# Reading a nanobody interface with Ubiquitin-related modifier 1

The target, a yeast Ubiquitin-related modifier 1: MGIKVKVEFLGGLDVISNGVREHKCEVPLEEGEATMIDLIKYITATIISDPKDVPVFIEEGTVRPGILVLINDTDWELEGMEDYVVESGDVLTFTSTLHGG

The starting binder, a nanobody: QVQLVESGGGMVQPGGSLRLSCAASGFTFFFYDMSWVRRAPGKGPEWVSYIDSIGTRTIYADSVKGRFTISRDNAKNTLYLQMNSLKPEDTALYYCARNYKDDRDLLDYWGQGTQVTVSS

A model of the two together, with the target as the first chain:
Amino acid sequence: MGIKVKVEFLGGLDVISNGVREHKCEVPLEEGEATMIDLIKYITATIISDPKDVPVFIEEGTVRPGILVLINDTDWELEGMEDYVVESGDVLTFTSTLHGG
Amino acid sequence: QVQLVESGGGMVQPGGSLRLSCAASGFTFFFYDMSWVRRAPGKGPEWVSYIDSIGTRTIYADSVKGRFTISRDNAKNTLYLQMNSLKPEDTALYYCARNYKDDRDLLDYWGQGTQVTVSS
């Protein structure tokens, strides 16, 4: 059983998922909840199809600094970043800011 | 129930190679960092290698650097250890182990081990 969320890739970041911008996801639970870092691991394991694309999304075990992360249109820095506990129906948006996208 | 099942051990001459596999079940494999640990006859456990949950960060004990390569396939729930240039000193029971979250030093589950024997 997992938490159902929507993942969005903007700013050209959808290249890591073969051009698919929106993903309906069911994130597995460990110890009864899923956090943002669990979602990031889920994306890397299930959505990124080519291992060579992982560095486009991941640096040092989390999203690259050049990627803006929104939780329901709010910057994740205001919600606890990797420690945010994901809720059913959340919309998680990842946007590359490279080249002013 | 967490299960880790190692395979691929065997007898090999010095200079040879073996590839160990570890099949994981009962937990969400891609959430966890993983390690290999070995226990030589009559000795305590010796940490061998670590790989993070994503598969991009790896660390090796000095005694195996340049000879062993840890890897993982998160789609197949499998951890690997490629062992090249094997030495008699590498003879041991090799265990697959799950790290507690992203803590490199804390191992919470172990497999039964697979025997590697390197002898002339």

The site centers on the target's helical stretch from Ile37 to Thr46, flanked by target Pro28 and Glu30 and by a loop carrying Ile58, Glu60 and Gly61. The binder meets it with Thr28, Phe30, Phe31 and Tyr32 in its CDR1 loop, and Ser53 and Ile54 in CDR2. Numbering runs sequentially along each chain and follows no antibody scheme.

Every structure here, and every gain, loss or lack of change in binding, is a computed estimate rather than a measurement. Each mutant is made from the best design so far and compared with it.

## The hydrophobic contacts of CDR1 and CDR2

Binder Ile54 rests against target Ile58 and Gly61. What does Ile54→Phe do?

Result: Computed binding goes up sharply, and this mutant becomes the best design so far. Phe54 keeps both loop contacts and adds target Ile40, Lys41 and Thr44. The larger ring probably fills the space between helix and loop, burying more nonpolar surface.

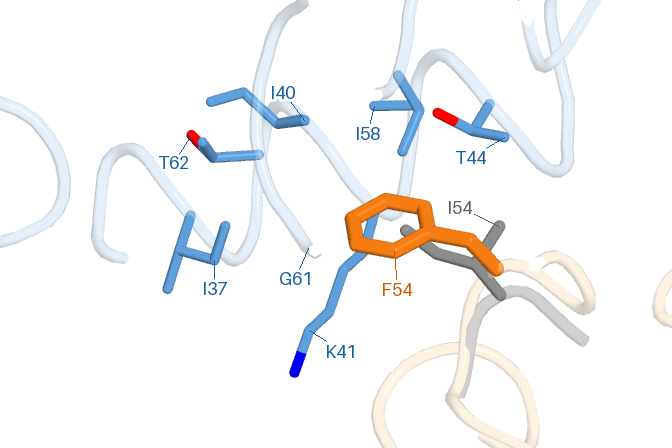
Ile54→Phe, with the old side chain in gray, the new one in orange, and target residues including Ile40, Lys41, Thr44 and Ile58 in blue. Throughout, dashed lines are the polar contacts of just the one model drawn; a bond that most other predictions lack is treated as absent in the text.

Binder Phe31 touches target Pro28, Glu30, Asp38 and Lys41, while binder Arg57 lies against target Glu60. How does Phe31→Asn/Arg57→Asn fare?

Result: The pair is expected to hurt and is dropped. Asn31 keeps only a backbone hydrogen bond to target Lys41, and Asn57 has no stable partner. Losing the ring's broad packing is a plausible cause, but the two swaps cannot be separated.

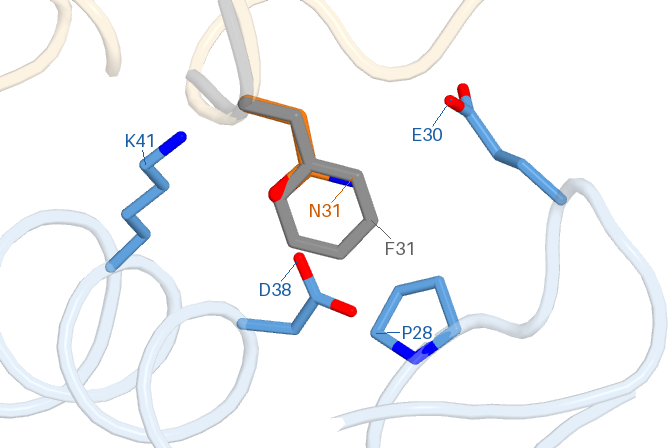
Phe31→Asn beside target Pro28, Glu30, Asp38 and Lys41.

Binder Phe54 spans target Ile40, Lys41, Thr44, Ile58 and Gly61. What follows from Phe54→Leu?

Result: Computed binding goes down steeply, so Phe54 stays. Leucine loses target Ile40 while keeping the other partners. Hydrophobic character alone seems insufficient here, since neither leucine nor isoleucine has the ring's reach or flat face.

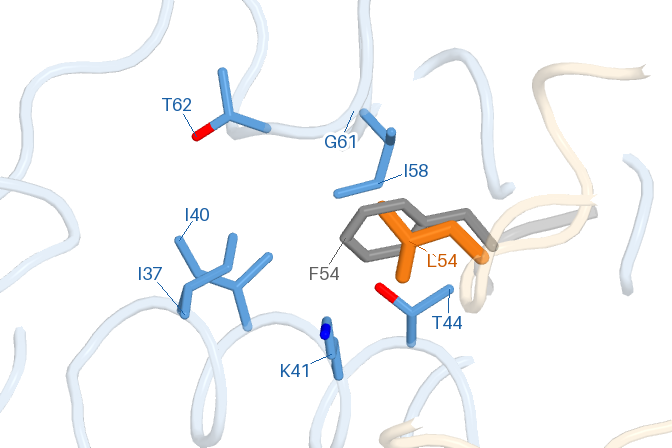
Phe54→Leu among target Ile40, Lys41, Thr44, Ile58 and Gly61.

Binder Lys101, in CDR3, has no lasting target contact, whereas binder Phe54 sits between the target's helix and loop. What about Phe54→Leu/Lys101→Gly?

Result: This mutant is expected to hurt greatly and is set aside. It cannot be placed reliably on the target, so its contacts are unknown. Leu54 is already costly alone, and Gly101 does not rescue it.

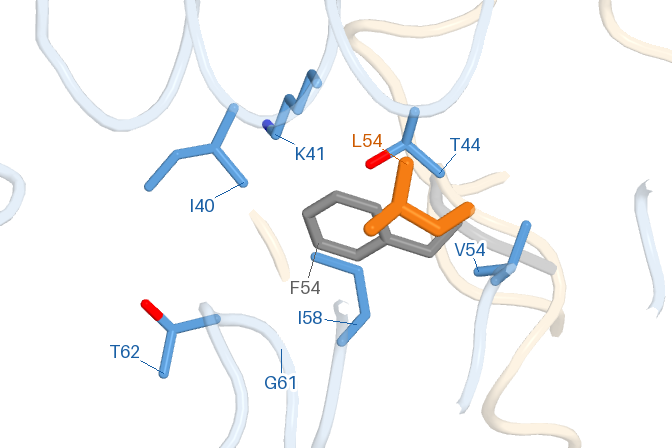
Phe54→Leu near target Ile40, Lys41, Thr44 and Ile58, with the mutant laid onto the earlier design's pose.

The ring of binder Phe31 covers target Pro28, Glu30, Asp38 and Lys41. How does Phe31→Ile compare?

Result: Computed binding goes down, and Phe31 is retained. Ile31 keeps the backbone hydrogen bond to target Lys41 but misses Pro28, and binder Phe30 loses target Thr46. A compact, branched side chain apparently covers this patch less well.

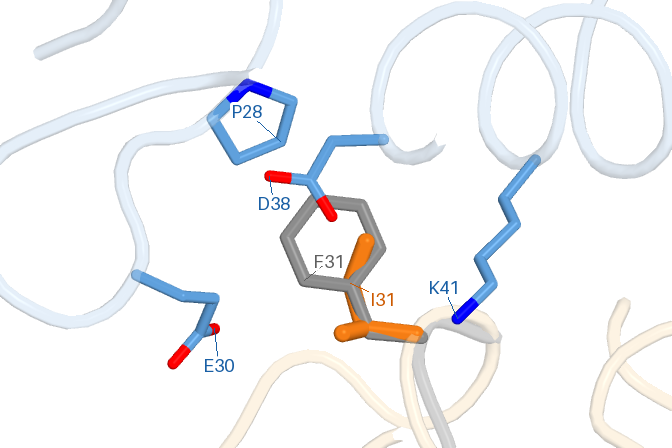
Phe31→Ile with target Pro28, Glu30, Asp38 and Lys41.

Binder Phe30 lies on target Lys41, Tyr42, Ala45 and Thr46, and binder Phe54 links that helix to the Ile58 loop. What is the effect of Phe30→His/Phe54→Leu?

Result: Computed binding falls a long way, and neither swap is kept. No dependable bound structure emerges. Leu54 could account for the loss by itself, so little can be concluded about histidine.

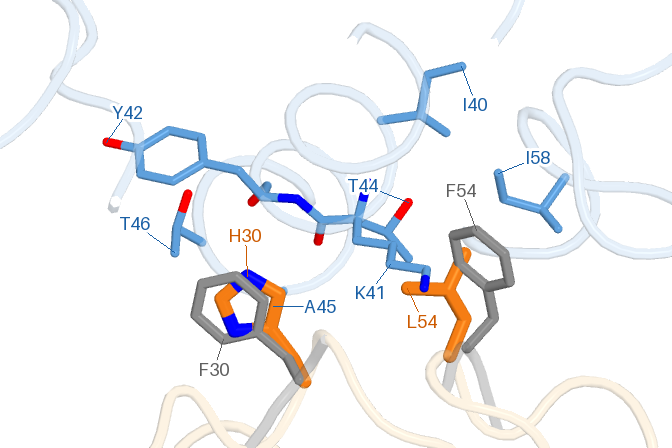
Phe30→His/Phe54→Leu laid onto the earlier design's pose, near target Ile40, Lys41, Tyr42, Ala45 and Ile58.

Binder Ser53 touches target Lys41, which is also one of binder Phe30's partners on the helix. What happens with Phe30→Thr/Ser53→Gln?

Result: The swaps are expected to hurt badly and are discarded. The binder's position becomes uncertain. Threonine may cover too little of the helix, glutamine may crowd target Lys41, or both.

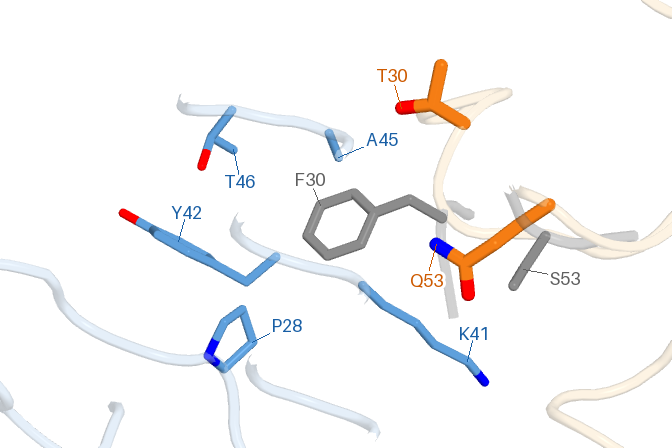
Phe30→Thr/Ser53→Gln near target Lys41, Tyr42, Ala45 and Thr46.

## Around the target's charged side chains

Binder Arg57 leans on target Glu60. What does Arg57→Lys change?

Result: Computed binding is about level, and the best design so far keeps Arg57. Lysine preserves the positive charge but only grazes target Glu60, suggesting that close packing there contributes little.

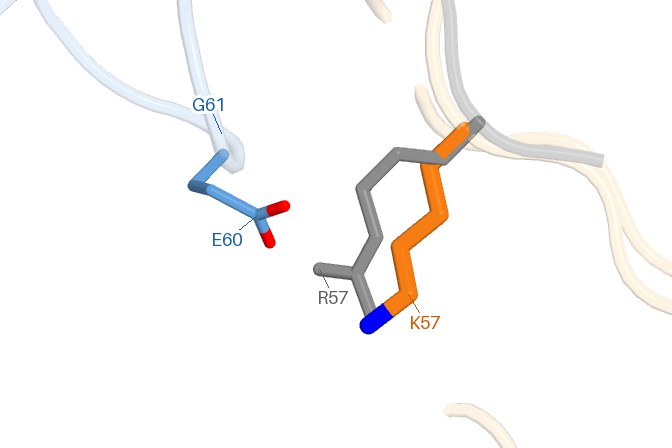
Arg57→Lys beside target Glu60 and Gly61.

In the best design so far, binder Thr28 contacts target Pro28, and binder Arg57 contacts target Glu60. How does Thr28→Leu/Arg57→Lys turn out?

Result: It is expected to hurt and is not carried forward. Leu28 touches target Pro28 and Glu30, with a backbone hydrogen bond to the latter, while Lys57 skims Glu60. Binder Phe54 gains target Ile37, but binder Phe30 loses target Thr46. Since Lys57 alone is neutral, suspicion falls on Leu28, whose bulk may shift CDR1.

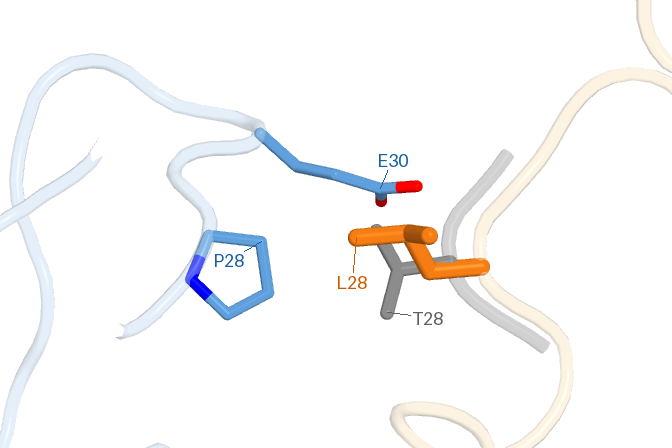
Thr28→Leu beside target Pro28 and Glu30.

Binder Ser53 sits against target Lys41, and binder Thr56 just brushes target Val54 and Ile58. What comes of Ser53→Asp/Thr56→Ile?

Result: Computed binding drops sharply, so both swaps are left behind. An aspartate near a lysine might promise a salt bridge, but the mutant has no trustworthy placement, and no contacts are available to explain the loss.

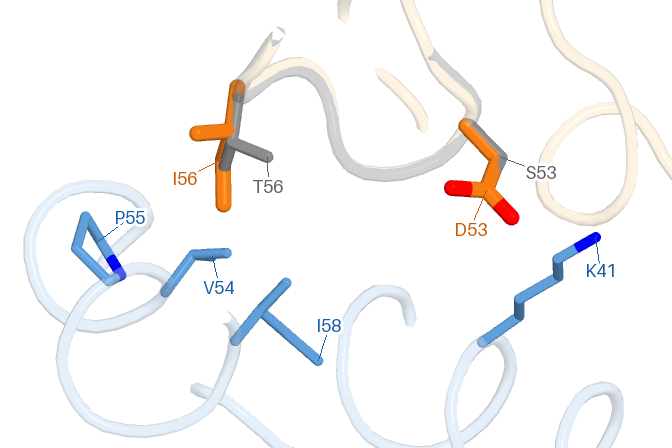
Ser53→Asp/Thr56→Ile laid onto the earlier design's pose, with target Lys41, Val54, Pro55 and Ile58.

Binder Tyr32 both packs against and hydrogen-bonds to target Glu30, while binder Lys101 lacks a steady partner. What does Tyr32→Asp/Lys101→Tyr do?

Result: The pair is expected to hurt severely and is rejected. The bound arrangement is unclear. Asp32 removes the ring and could repel target Glu30, though the bulky Tyr101 may share the blame.

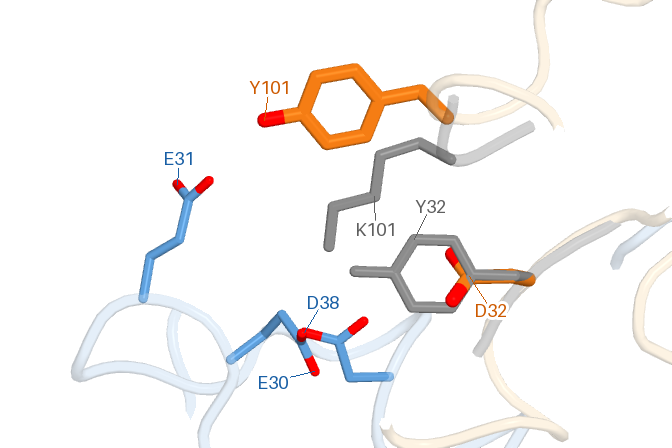
Tyr32→Asp/Lys101→Tyr laid onto the earlier design's pose, with target Glu30, Glu31 and Asp38.

Binder Ser53 and Arg57 meet target Lys41 and Glu60, respectively. Where does Ser53→Asp/Arg57→Lys lead?

Result: Computed binding goes far down, and the best design so far stands. No convincing complex is predicted. Because Lys57 is tolerated alone, Asp53 is the likely cause.

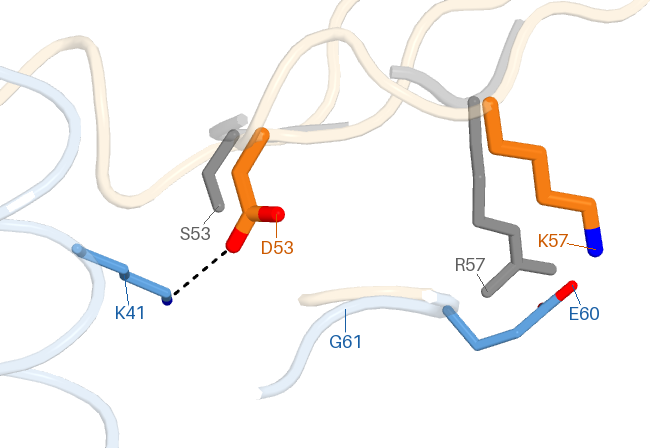
Ser53→Asp/Arg57→Lys with target Lys41, Glu60 and Gly61.

## The helix face and its edges

Binder Phe30 stretches over target Lys41, Tyr42, Ala45 and Thr46. How does Phe30→Val perform?

Result: The swap is expected to hurt, so Phe30 remains. Valine still reaches target Lys41 and Ala45 but loses Tyr42 and Thr46, probably because it is too short to span this face of the helix.

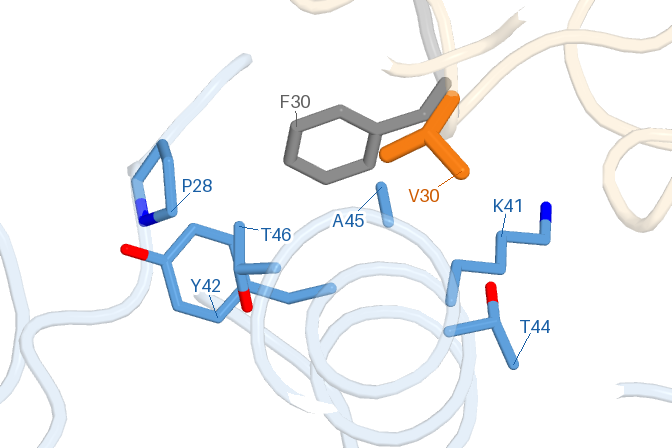
Phe30→Val against target Lys41, Tyr42, Ala45 and Thr46.

The small side chain of binder Ser53 lies next to target Lys41. What is the outcome of Ser53→Glu?

Result: Computed binding goes down heavily, and serine is kept. The mutant cannot be positioned with confidence. Every mutant with glutamine, aspartate or glutamate here fares poorly, which suggests that crowding, or the cost of burying a larger polar group, outweighs any attraction to the lysine.

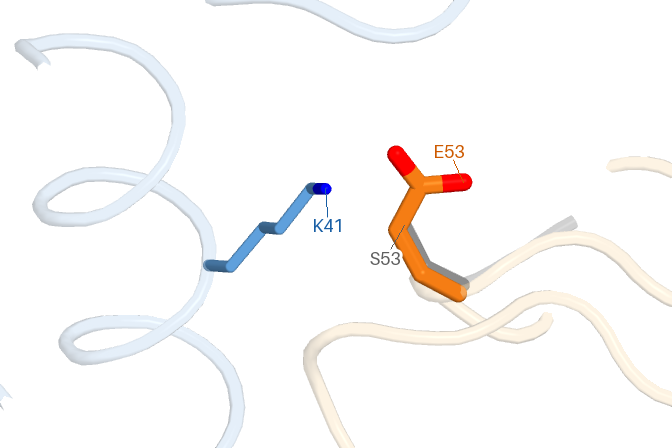
Ser53→Glu beside target Lys41.

Binder Arg57 touches target Glu60, and binder Tyr100 in CDR3 makes no persistent target contact. What does Arg57→Gln/Tyr100→Ser bring?

Result: The pair is expected to help, and this mutant becomes the best design so far. Gln57 still touches target Glu60, Ser100 has no steady partner, and binder Lys101 gains a salt bridge with target Asp38. A smaller residue at 100 may let CDR3 settle differently, but neither swap is tested alone, so neither can take the credit.

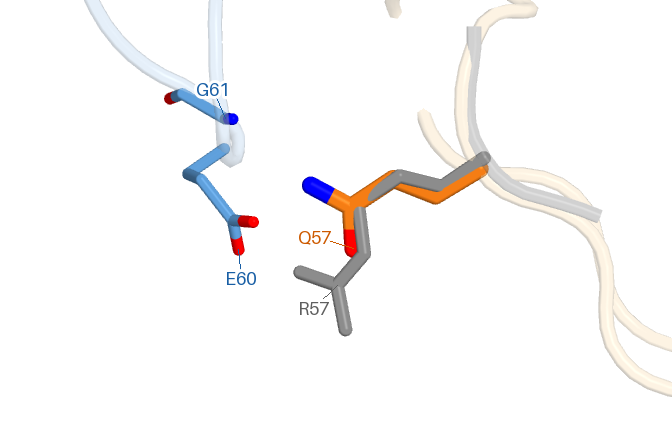
Arg57→Gln beside target Glu60 and Gly61.

In this background, binder Phe31 still contacts target Pro28, Glu30, Asp38 and Lys41. What about Phe31→Leu?

Result: Computed binding goes down, and the swap is not adopted. Leucine keeps the backbone hydrogen bond to target Lys41 but, like isoleucine, misses Pro28. Binder Tyr32 also stops packing against target Glu30, so the Phe31 ring may both extend the contact and support its neighbor.

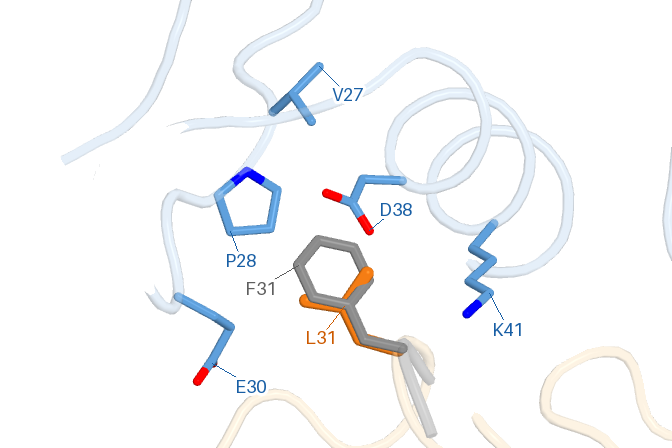
Phe31→Leu with target Val27, Pro28, Glu30, Asp38 and Lys41.

Binder Phe30 continues to cover target Lys41, Tyr42, Ala45 and Thr46. What happens with Phe30→Gly?

Result: Glycine is expected to hurt a great deal, and Phe30 stays. Gly30 makes only glancing contact with target Lys41, and although binder Phe31 picks up target Tyr42, this does not compensate. Removing the side chain likely uncovers the helix and loosens CDR1.

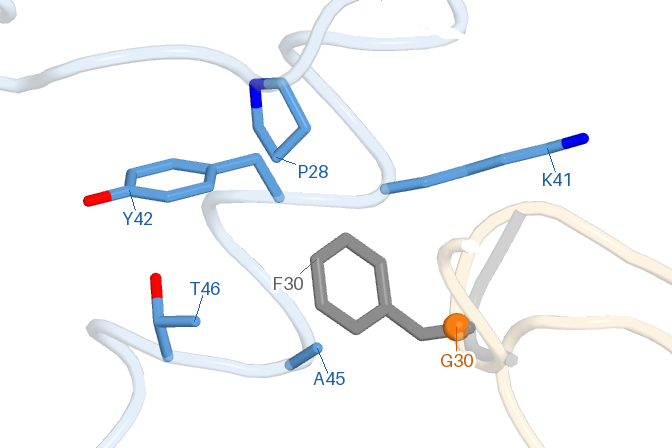
Phe30→Gly near target Lys41, Tyr42, Ala45 and Thr46.

## The whole interface

The best design overall carries Ile54→Phe/Arg57→Gln/Tyr100→Ser. Its computed binding is far above that of the start, and its interface is predicted with confidence.

Its sequence: QVQLVESGGGMVQPGGSLRLSCAASGFTFFFYDMSWVRRAPGKGPEWVSYIDSFGTQTIYADSVKGRFTISRDNAKNTLYLQMNSLKPEDTALYYCARNSKDDRDLLDYWGQGTQVTVSS

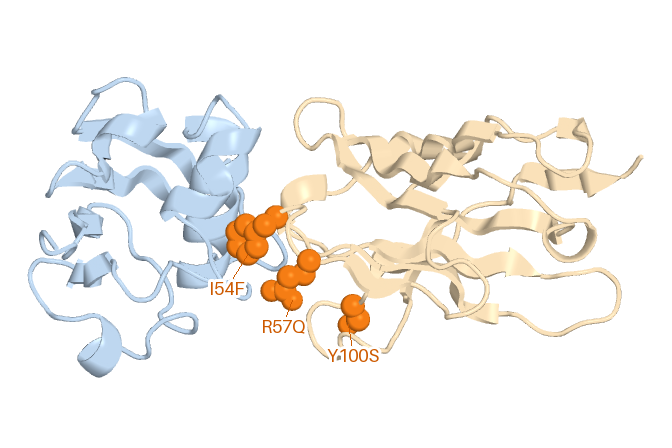
The final complex, with the target in pale blue, the binder in pale orange, and the side chains that differ from the start as orange spheres.

The predictions favor three aromatic rings from the binder gathered around target Lys41. Phe54 bridges the target's helix and Ile58 loop, Phe30 covers the helix out to target Thr46, and Phe31 reaches from target Asp38 to Pro28. At each position, the aliphatic residues tried cover less of the target and give weaker computed binding.

Around this core, the predictions favor a small serine at binder position 53, along with Thr28 and Tyr32, whose hydroxyl groups suit hydrogen bonding to target Glu30. Binder position 57 is more forgiving and need not be positive. Gln57 together with Ser100 is preferred, in a design where binder Lys101 pairs with target Asp38.

The choices to avoid, on these predictions, are shrinking any of the three rings and putting an acid at binder position 53, however inviting target Lys41 looks. Leucine at binder position 28 and aspartate at 32 also look unfavorable, although that evidence comes only from paired swaps.